# Mutating a nanobody against a phage head-tail adapter protein

A phenylalanine, its aromatic ring set on a helix just beyond a pair of acidic residues, marked the site considered here. The target was a phage head-tail adapter protein from Bacillota, and the binder was a 122-residue nanobody.

Target sequence: MPFINANGYHNKSVAYSIWHMFCIEDIVVHTLILGDEQVFFAENFKQKIGSPIITTGNELVKNEIRDFSNTLDISALYEYCTAVKTSIDKLLSELEYSDLKRKIAPESRQNLIESGCVSTDENAVWLVDYWCGKDVKGLIKMPFSRHLIMHTDASIRIKNKFR

Starting nanobody: QVQLVESGGGSVQPGESLRLSCQASGRAVSELLMAWYRQAPGKQRELVARIYRGGDTVYGDSAWGRFTISRDNTRNTVYLQMTSLNVEDTAVYYCNGTDGKYSINGRPEKYWGRGTQVTVSS

Folding the sequences together gives this model.
């Protein structure tokens, strides 16, 4: 586990980074692409992780990031990441070339706003336009390319599929 | 076929409470993303409260701290407990269910009730 040293201690900035990365993938896949419920809510991960927020965390600054990271149940966070990865693998297995050109509908934009997962803070609110201005291909390539944690077979497969 | 029937609306004075009910048939409320929306005259429909299938809740700004959404799977019913009502809460309240079995090629199926009127006046 790259986030646990020999004494089991986590770098608190790293826990926030994992939260941020995987909640974005969950939002993008489920709220924007599929139009269904995020794994976070469907499998009760807010409670399991002990997260005080449901947002991406873009609104958090310095000490807030540290305090947030200290709150998280790290084992549950890794379970969440695994569940999100499983849902991404399912999407990739069902995805067809014709799906890649689909634009994000105004309804999907409204669903994102209503989800509560993007803060209205100026450091977060820009994500709505940024994500909703993409097509399915753009959404998949954006987080998967950056978040291809080198140890996931599914992320490697989608990276190869879109080169 | 999925039907949602709201009840519990009515006229009340400022500061009073109401409890709205949304009885579902044709599908279990546990299979749907359930929500309450409201629309005041001349205004756009707005989210009041949402309850996810896992039980987590989200509230619109106007409802936060005063309203509580809950779900009773045995009665197949979703509730909105409204307290400290004021005149700005006057609206038609709509129950909404969204199907979580949406596929990449489709749009989520949405079900709407006919609404129940809540009027807050002195």
């Amino acid at each position: 586990m790259p986030f646990i040293n020999a004494n089991g201690y986590h770098n608190k900035s790293v826990a926030y980074s994992i939260w941020h990365m995987f909640c974005i993938e969950d939002i993008v896949v489920h709220t924007l692409i599929l139009g269904d419920e995020q794994v976070f809510f469907a499998e009760n991960f807010k409670q399991k992780i002990g997260s005080p927020i449901i947002t991406t965390g873009n609104e958090l600054v310095k000490n807030e990031i540290r305090d947030f990271s200290n709150t998280l149940d790290i084992s549950a966070l890794y379970e969440y990441c695994t569940a999100v990865k499983t849902s991404i693998d399912k999407l990739l297995s069902e995805l067809e070339y014709s799906d890649l050109k689909r634009k994000i509908a105004p309804e999907s934009r409204q669903n994102l706003i209503e989800s509560g997962c993007v803060s209205t803070d100026e450091n977060a609110v820009w994500l709505v336009d940024y994500w909703c201005g993409k097509d399915v291909k753009g959404l998949i390539k954006m987080p998967f390319s950056r978040h291809l944690i080198m140890h996931t077979d599914a992320s490697i497969r989608i990276k190869n599929k879109f080169r | 076929q999925v039907q949602l029937v709201e009840s519990g609306g009515g006229s009340v004075q400022p500061g009073e409470s109401l409890r709205l009910s949304c009885q579902a048939s044709g599908r279990a409320v546990s299979e749907l993303l359930m929500a309450w929306y409201r629309q005041a005259p001349g205004k756009q429909r707005e989210l009041v409260a949402r309850i996810y299938r896992g039980g987590d809740t989200v509230y619109g700004d106007s409802a936060w701290g005063r309203f509580t959404i809950s779900r009773d799977n045995t009665r197949n019913t979703v509730y909105l407990q409204m307290t400290s009502l004021n005149v700005e809460d006057t609206a038609v309240y709509y129950c909404n269910g969204t199907d979580g079995k949406y596929s990449i090629n489709g749009r989520p199926e949405k079900y709407w009730g006919r609404g129940t009127q809540v009027t807050v006046s002195s």

All structures and changes in binding were computed, and none was confirmed by experiment. Numbering runs sequentially along each chain, without an antibody scheme.

In the starting model, the nanobody's CDR2 loop lay against that phenylalanine, target F41, and nearby E37. Binder Y37, L47 and R50 gathered around target E114, while I104 in CDR3 rested among target L34, L91, L95 and D99. Each step mutated the parent sequence, meaning the best design so far, and was judged against it.

## Step 1: L33->I + D56->M

The L33->I + D56->M variant was predicted to bind far worse. In the parent, L33 in CDR1 had grazed target E37, and D56 in CDR2 had rested on target F41 and K46. The variant could not be placed reliably, so neither mutation could be singled out, and both were dropped.

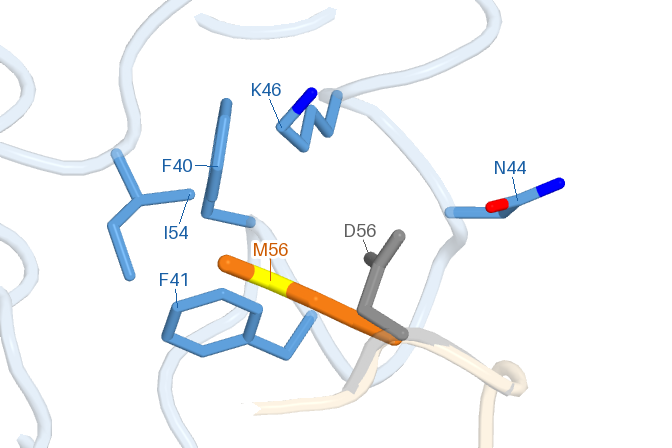
D56->M laid onto the parent's pose near target F41, N44 and K46, with the old side chain gray, the new one orange and target residues blue. Only one of the repeated predictions is pictured each time, with dashes for its possible hydrogen bonds; the text follows the consensus of the predictions, so the two can differ.

## Step 2: R50->D

The computed effect of R50->D on affinity was severely detrimental. This CDR2 arginine had formed a salt bridge with target E114, and the variant had no dependable pose. Facing that glutamate with another acid probably exchanged attraction for repulsion. R50 stayed.

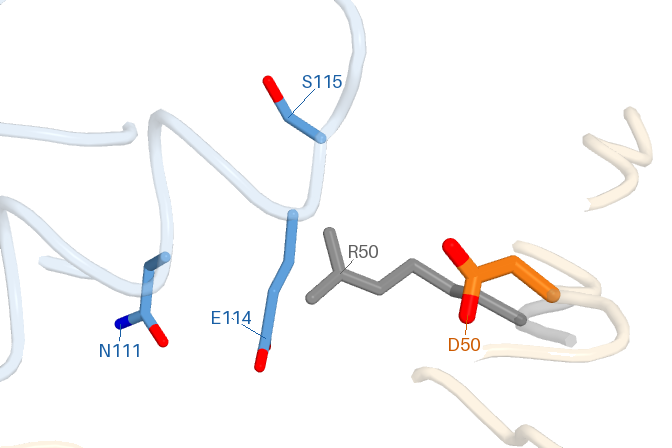
R50->D beside target N111, E114 and S115.

## Step 3: R107->Q

With R107->Q, the modelled association seemed to hold. The CDR3 salt bridge to target E107 disappeared, and the glutamine only brushed target L34, while binder R50 gained a hydrogen bond to the target E114 backbone. The bridge appeared dispensable, but with no improvement the parent sequence stood.

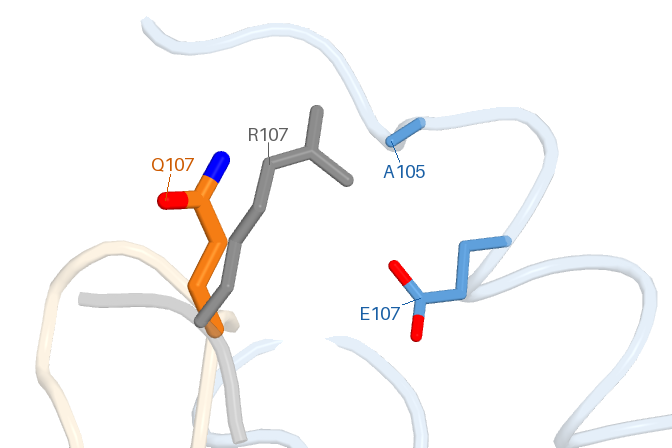
R107->Q beside target A105 and E107.

## Step 4: G54->D

According to the structural model, G54->D greatly decreased binding. The CDR2 glycine had shared a backbone-to-backbone hydrogen bond with target F41, whereas the variant found no convincing placement. So close an approach may have left no room for a side chain, especially an acid near target E37. Glycine was retained.

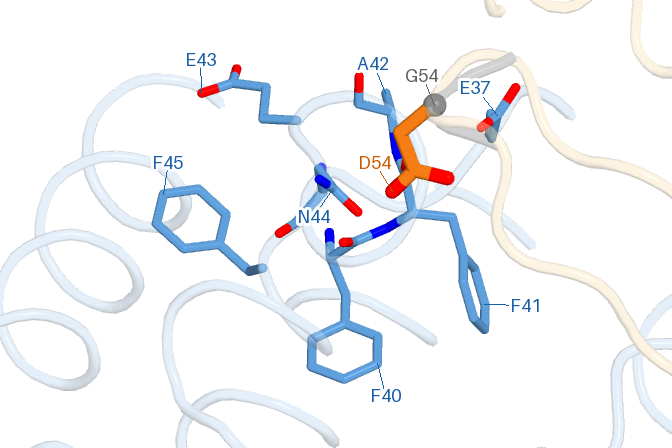
G54->D laid onto the parent's pose near target E37, F41 and A42.

## Step 5: G100->E

Checked in silico, G100->E looked like a downgrade. The CDR3 glycine had scarcely reached target D36. Glutamate lay against target D36 and E37 and hydrogen-bonded to the E37 backbone, but it also brought like charges together. Repulsion probably outweighed the added contact, and the mutation was discarded.

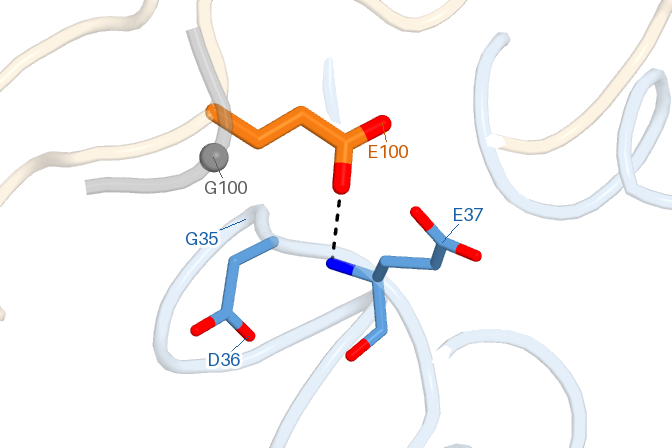
G100->E beside target G35, D36 and E37.

## Step 6: I104->V

For I104->V, binding was expected to be on par with the parent's. The shorter CDR3 side chain left target L34, L91, L95 and D99 for E94, and its backbone hydrogen-bonded to target R102. These changes may have offset each other. Isoleucine remained.

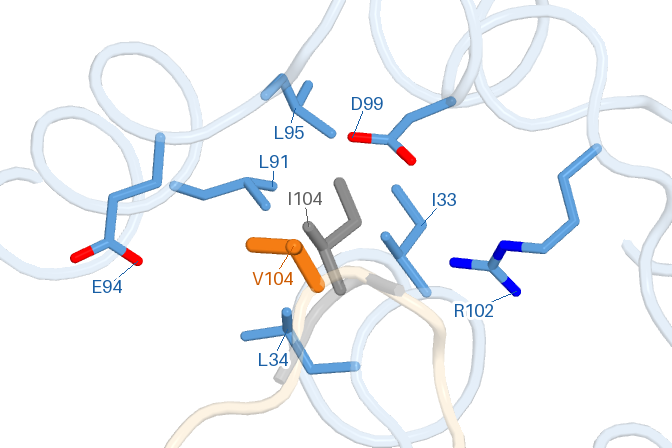
I104->V among target L34, L91, E94, L95, D99 and R102.

## Step 7: N105->R + K110->R

The N105->R + K110->R variant was predicted to bind better. In CDR3, N105 had only skimmed target D99, but arginine formed a salt bridge with it, leaned on E96 and hydrogen-bonded to the E94 backbone. Binder position 110 lost its bridge to target E107, and binder V58 gained contact with target S115.

A long cation reaching an acidic patch was the likelier explanation, although neither mutation was tested alone. Both entered the parent sequence.

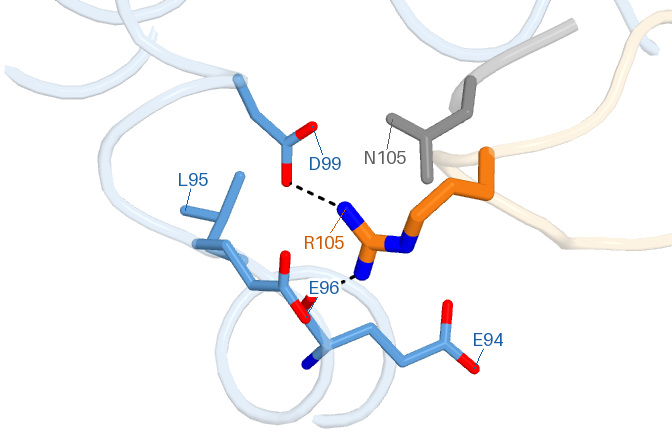
N105->R beside target E94, E96 and D99.

## Step 8: R53->D + S103->M

The predicted effect of R53->D + S103->M on affinity was strongly detrimental. R53 in CDR2 had made a salt bridge with target E37 and touched A42, while S103 in CDR3 had hardly met target L34 and E94. No trustworthy pose emerged. Charge reversal beside E37 was a plausible cause, though methionine could have contributed, and the pair was rejected.

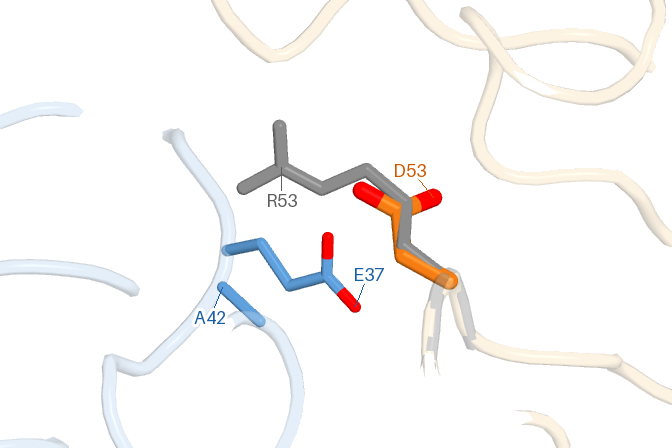
R53->D beside target E37 and A42.

## Step 9: Y102->G

With Y102->G, the computed association seemed to improve. The CDR3 tyrosine had contacted target H30, L34, D36, S87 and K90, whereas glycine offered only a backbone hydrogen bond to D36. Binder I104 left target L34 and gained a backbone hydrogen bond to target R102.

Removing the ring may have let the loop settle with its backbone better placed, so extensive contact had not necessarily been favorable contact. The mutation was carried forward.

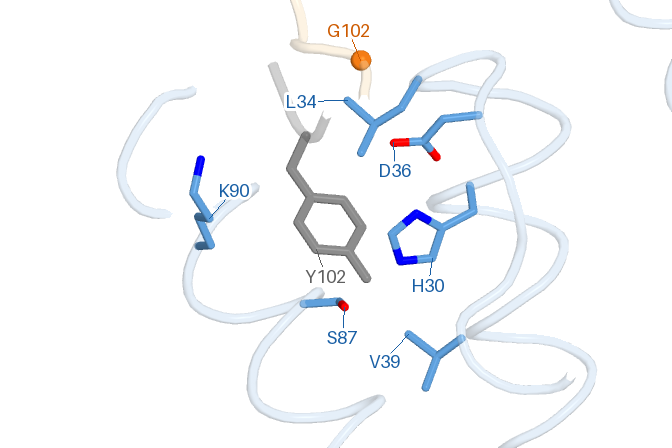
Y102->G near target H30, L34, D36, S87 and K90.

## Step 10: R53->L + P108->L

According to the model, R53->L + P108->L decreased binding. Leucine at 53 kept the backbone hydrogen bond to target E37 but could not form the salt bridge. In CDR3, leucine at 108 covered target G35 and D36 as proline had, and binder R50 lost its packing against target E114. The missing charge was a reasonable suspect, as was the loss of proline's rigidity. Neither mutation was kept.

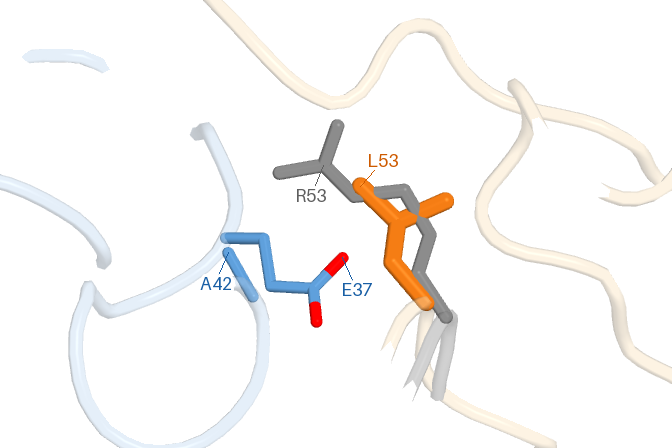
R53->L beside target E37 and A42.

## Step 11: K101->L + G102->R

In silico, K101->L + G102->R looked like a setback. CDR3 position 101 stayed marginal to the interface. The new arginine formed a salt bridge with target D36 and hydrogen bonds to H30 and the E37 backbone, but binder I104 lost its contacts with target L95 and R102. Bulk at binder position 102 may again have disturbed the loop. The parent was unchanged.

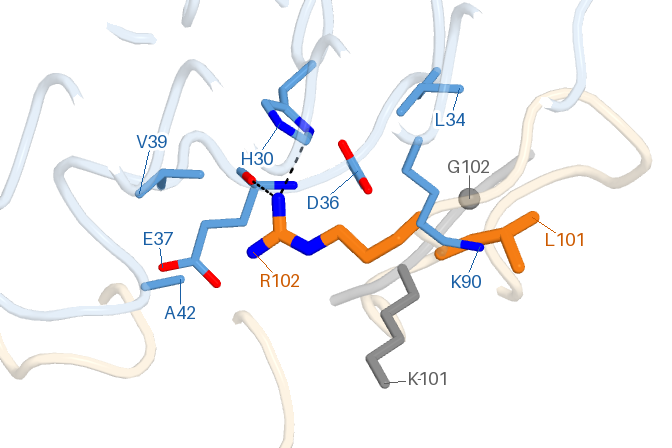
K101->L + G102->R near target H30, D36 and E37, with the old binder laid onto the new pose.

## Step 12: D56->P

For D56->P, binding was expected to roughly match the parent's. Proline still rested on target F41 and K46 but lost aspartate's hydrogen bond to Q47. New contacts elsewhere perhaps compensated: binder R50, R53 and V58 reached the target's E114 backbone, A42 and G116, respectively. The variant was not adopted.

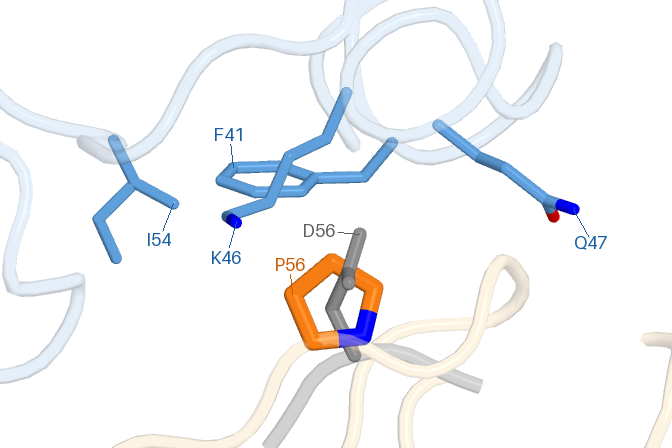
D56->P beside target F41, K46 and Q47.

## Step 13: Y52->K

The Y52->K variant was predicted to bind far worse. Lysine preserved this CDR2 position's contact with target F41 and its hydrogen bond to the S115 backbone, but no longer lay against E37. Binder R50, I104 and R105 also lost contacts, suggesting that the broad, rigid ring had helped seat the whole interface. Tyrosine stayed.

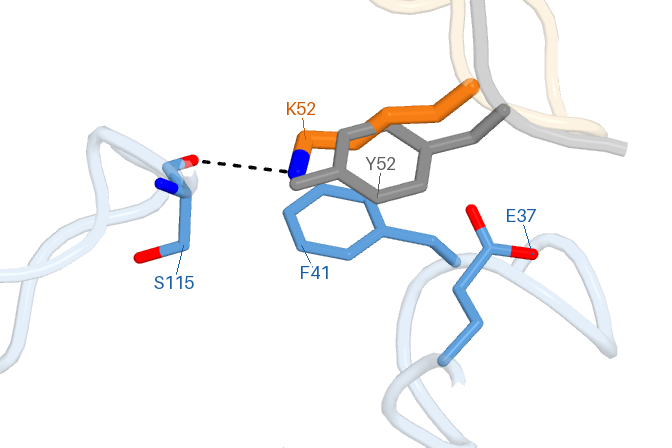
Y52->K among target E37, F41 and S115.

## Step 14: L32->M + D56->P

The computed effect of L32->M + D56->P on affinity was beneficial. Proline again met target F41 and K46 without the bond to Q47. Binder R50 gained a hydrogen bond to target N111, while R53 and V58 reached target A42 and G116.

Because D56->P alone had been neutral, L32->M appeared to matter, either by itself or together with proline. Neither residue at this CDR1 position touched the target steadily, so the contacts did not explain how. Both mutations joined the parent sequence.

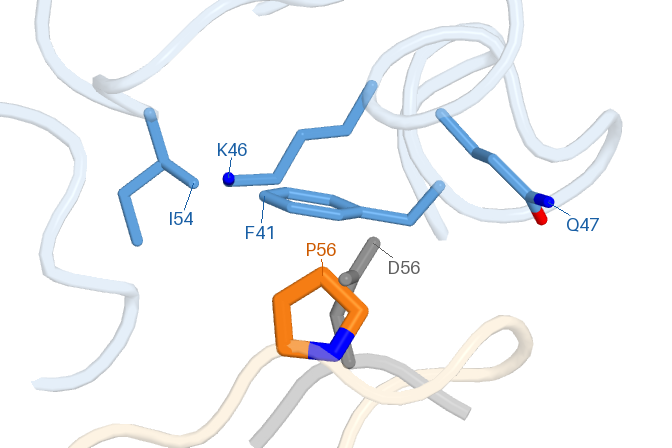
D56->P near target F41, K46, Q47 and I54.

## Step 15: V58->T

With V58->T, the modelled association seemed to deteriorate. The CDR2 valine had sat against target G116, whereas the similarly sized but polar threonine merely grazed target I54. Binder R50 and Y52 lost hydrogen bonds to target N111 and S115, which new contacts from binder L33 and R110 apparently did not repay. Valine was retained.

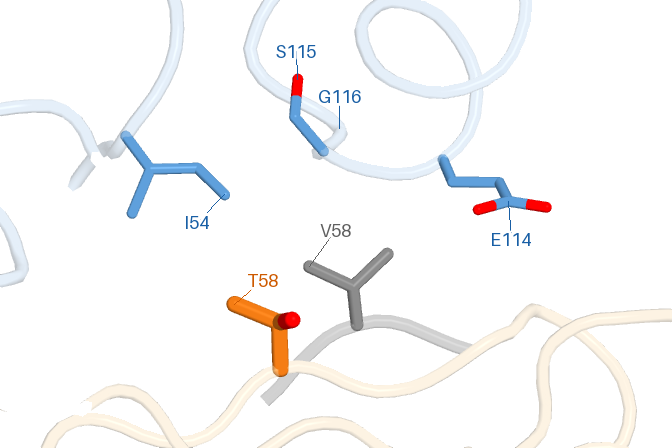
V58->T beside target I54, S115 and G116.

## Step 16: R50->N

According to the structural model, R50->N decreased binding. Asparagine scarcely reached target E114, giving up both that salt bridge and the hydrogen bond to N111. Together with the aspartate result, this suggested a need for length and positive charge. R50 remained.

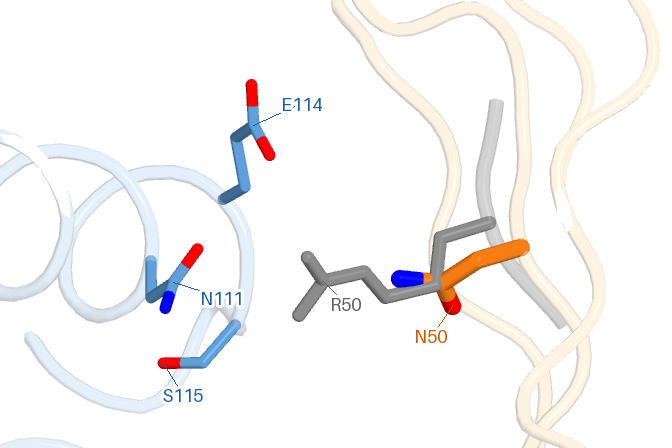
R50->N beside target N111, E114 and S115.

## Step 17: Y52->M + P108->H

Checked computationally, Y52->M + P108->H looked like a major downgrade. Methionine kept contact with target F41 but lost E37 and the hydrogen bond to S115. Histidine bonded to the target G35 backbone but left D36, and binder R50 and V58 lost target N111 and G116. The result echoed the earlier removal of Y52, although histidine's share was unknown. Both mutations were dropped.

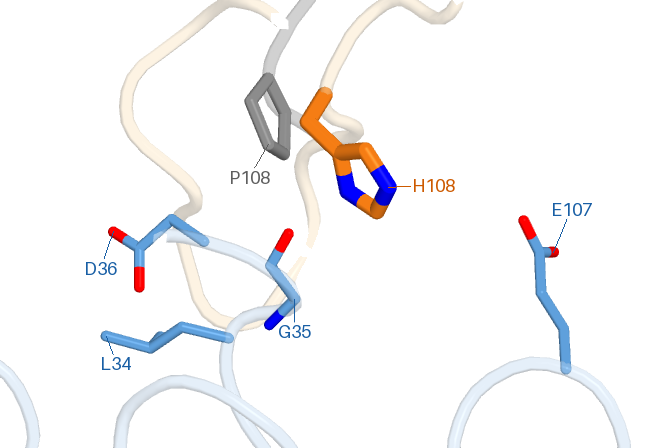
P108->H near target L34, G35, D36 and E107.

## The resulting design

The best design came from step 14 and carried L32->M + D56->P + Y102->G + N105->R + K110->R. It was predicted to bind far better than the starting nanobody, with a confidently modelled interface.

Final sequence: QVQLVESGGGSVQPGESLRLSCQASGRAVSEMLMAWYRQAPGKQRELVARIYRGGPTVYGDSAWGRFTISRDNTRNTVYLQMTSLNVEDTAVYYCNGTDGKGSIRGRPERYWGRGTQVTVSS

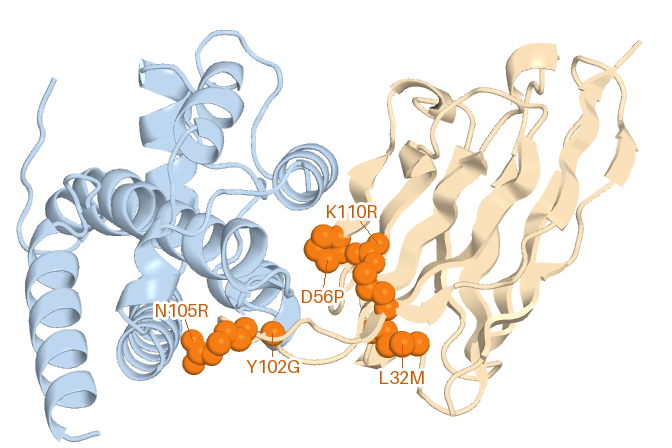
The final complex, with the target pale blue, the binder pale orange and the mutated side chains as orange spheres.

The predictions favored arginines facing the target's acids: binder R50 at E114, supported by framework Y37 and L47, R53 at E37, and R105 at E96 and D99. Salt bridges to target E107 appeared optional. In CDR2, they favored aromatic Y52 and tiny G54 near target F41, and nonpolar V58 against target G116. Binder position 56 accepted aspartate or proline, with a gain when proline accompanied M32. In CDR3, glycine suited position 102, and either isoleucine or valine served at 104.

The designs predicted to fare poorly included those that put acids at binder positions 50, 53, 54 or 100, replaced the ring at 52, made 58 polar or returned bulk to 102.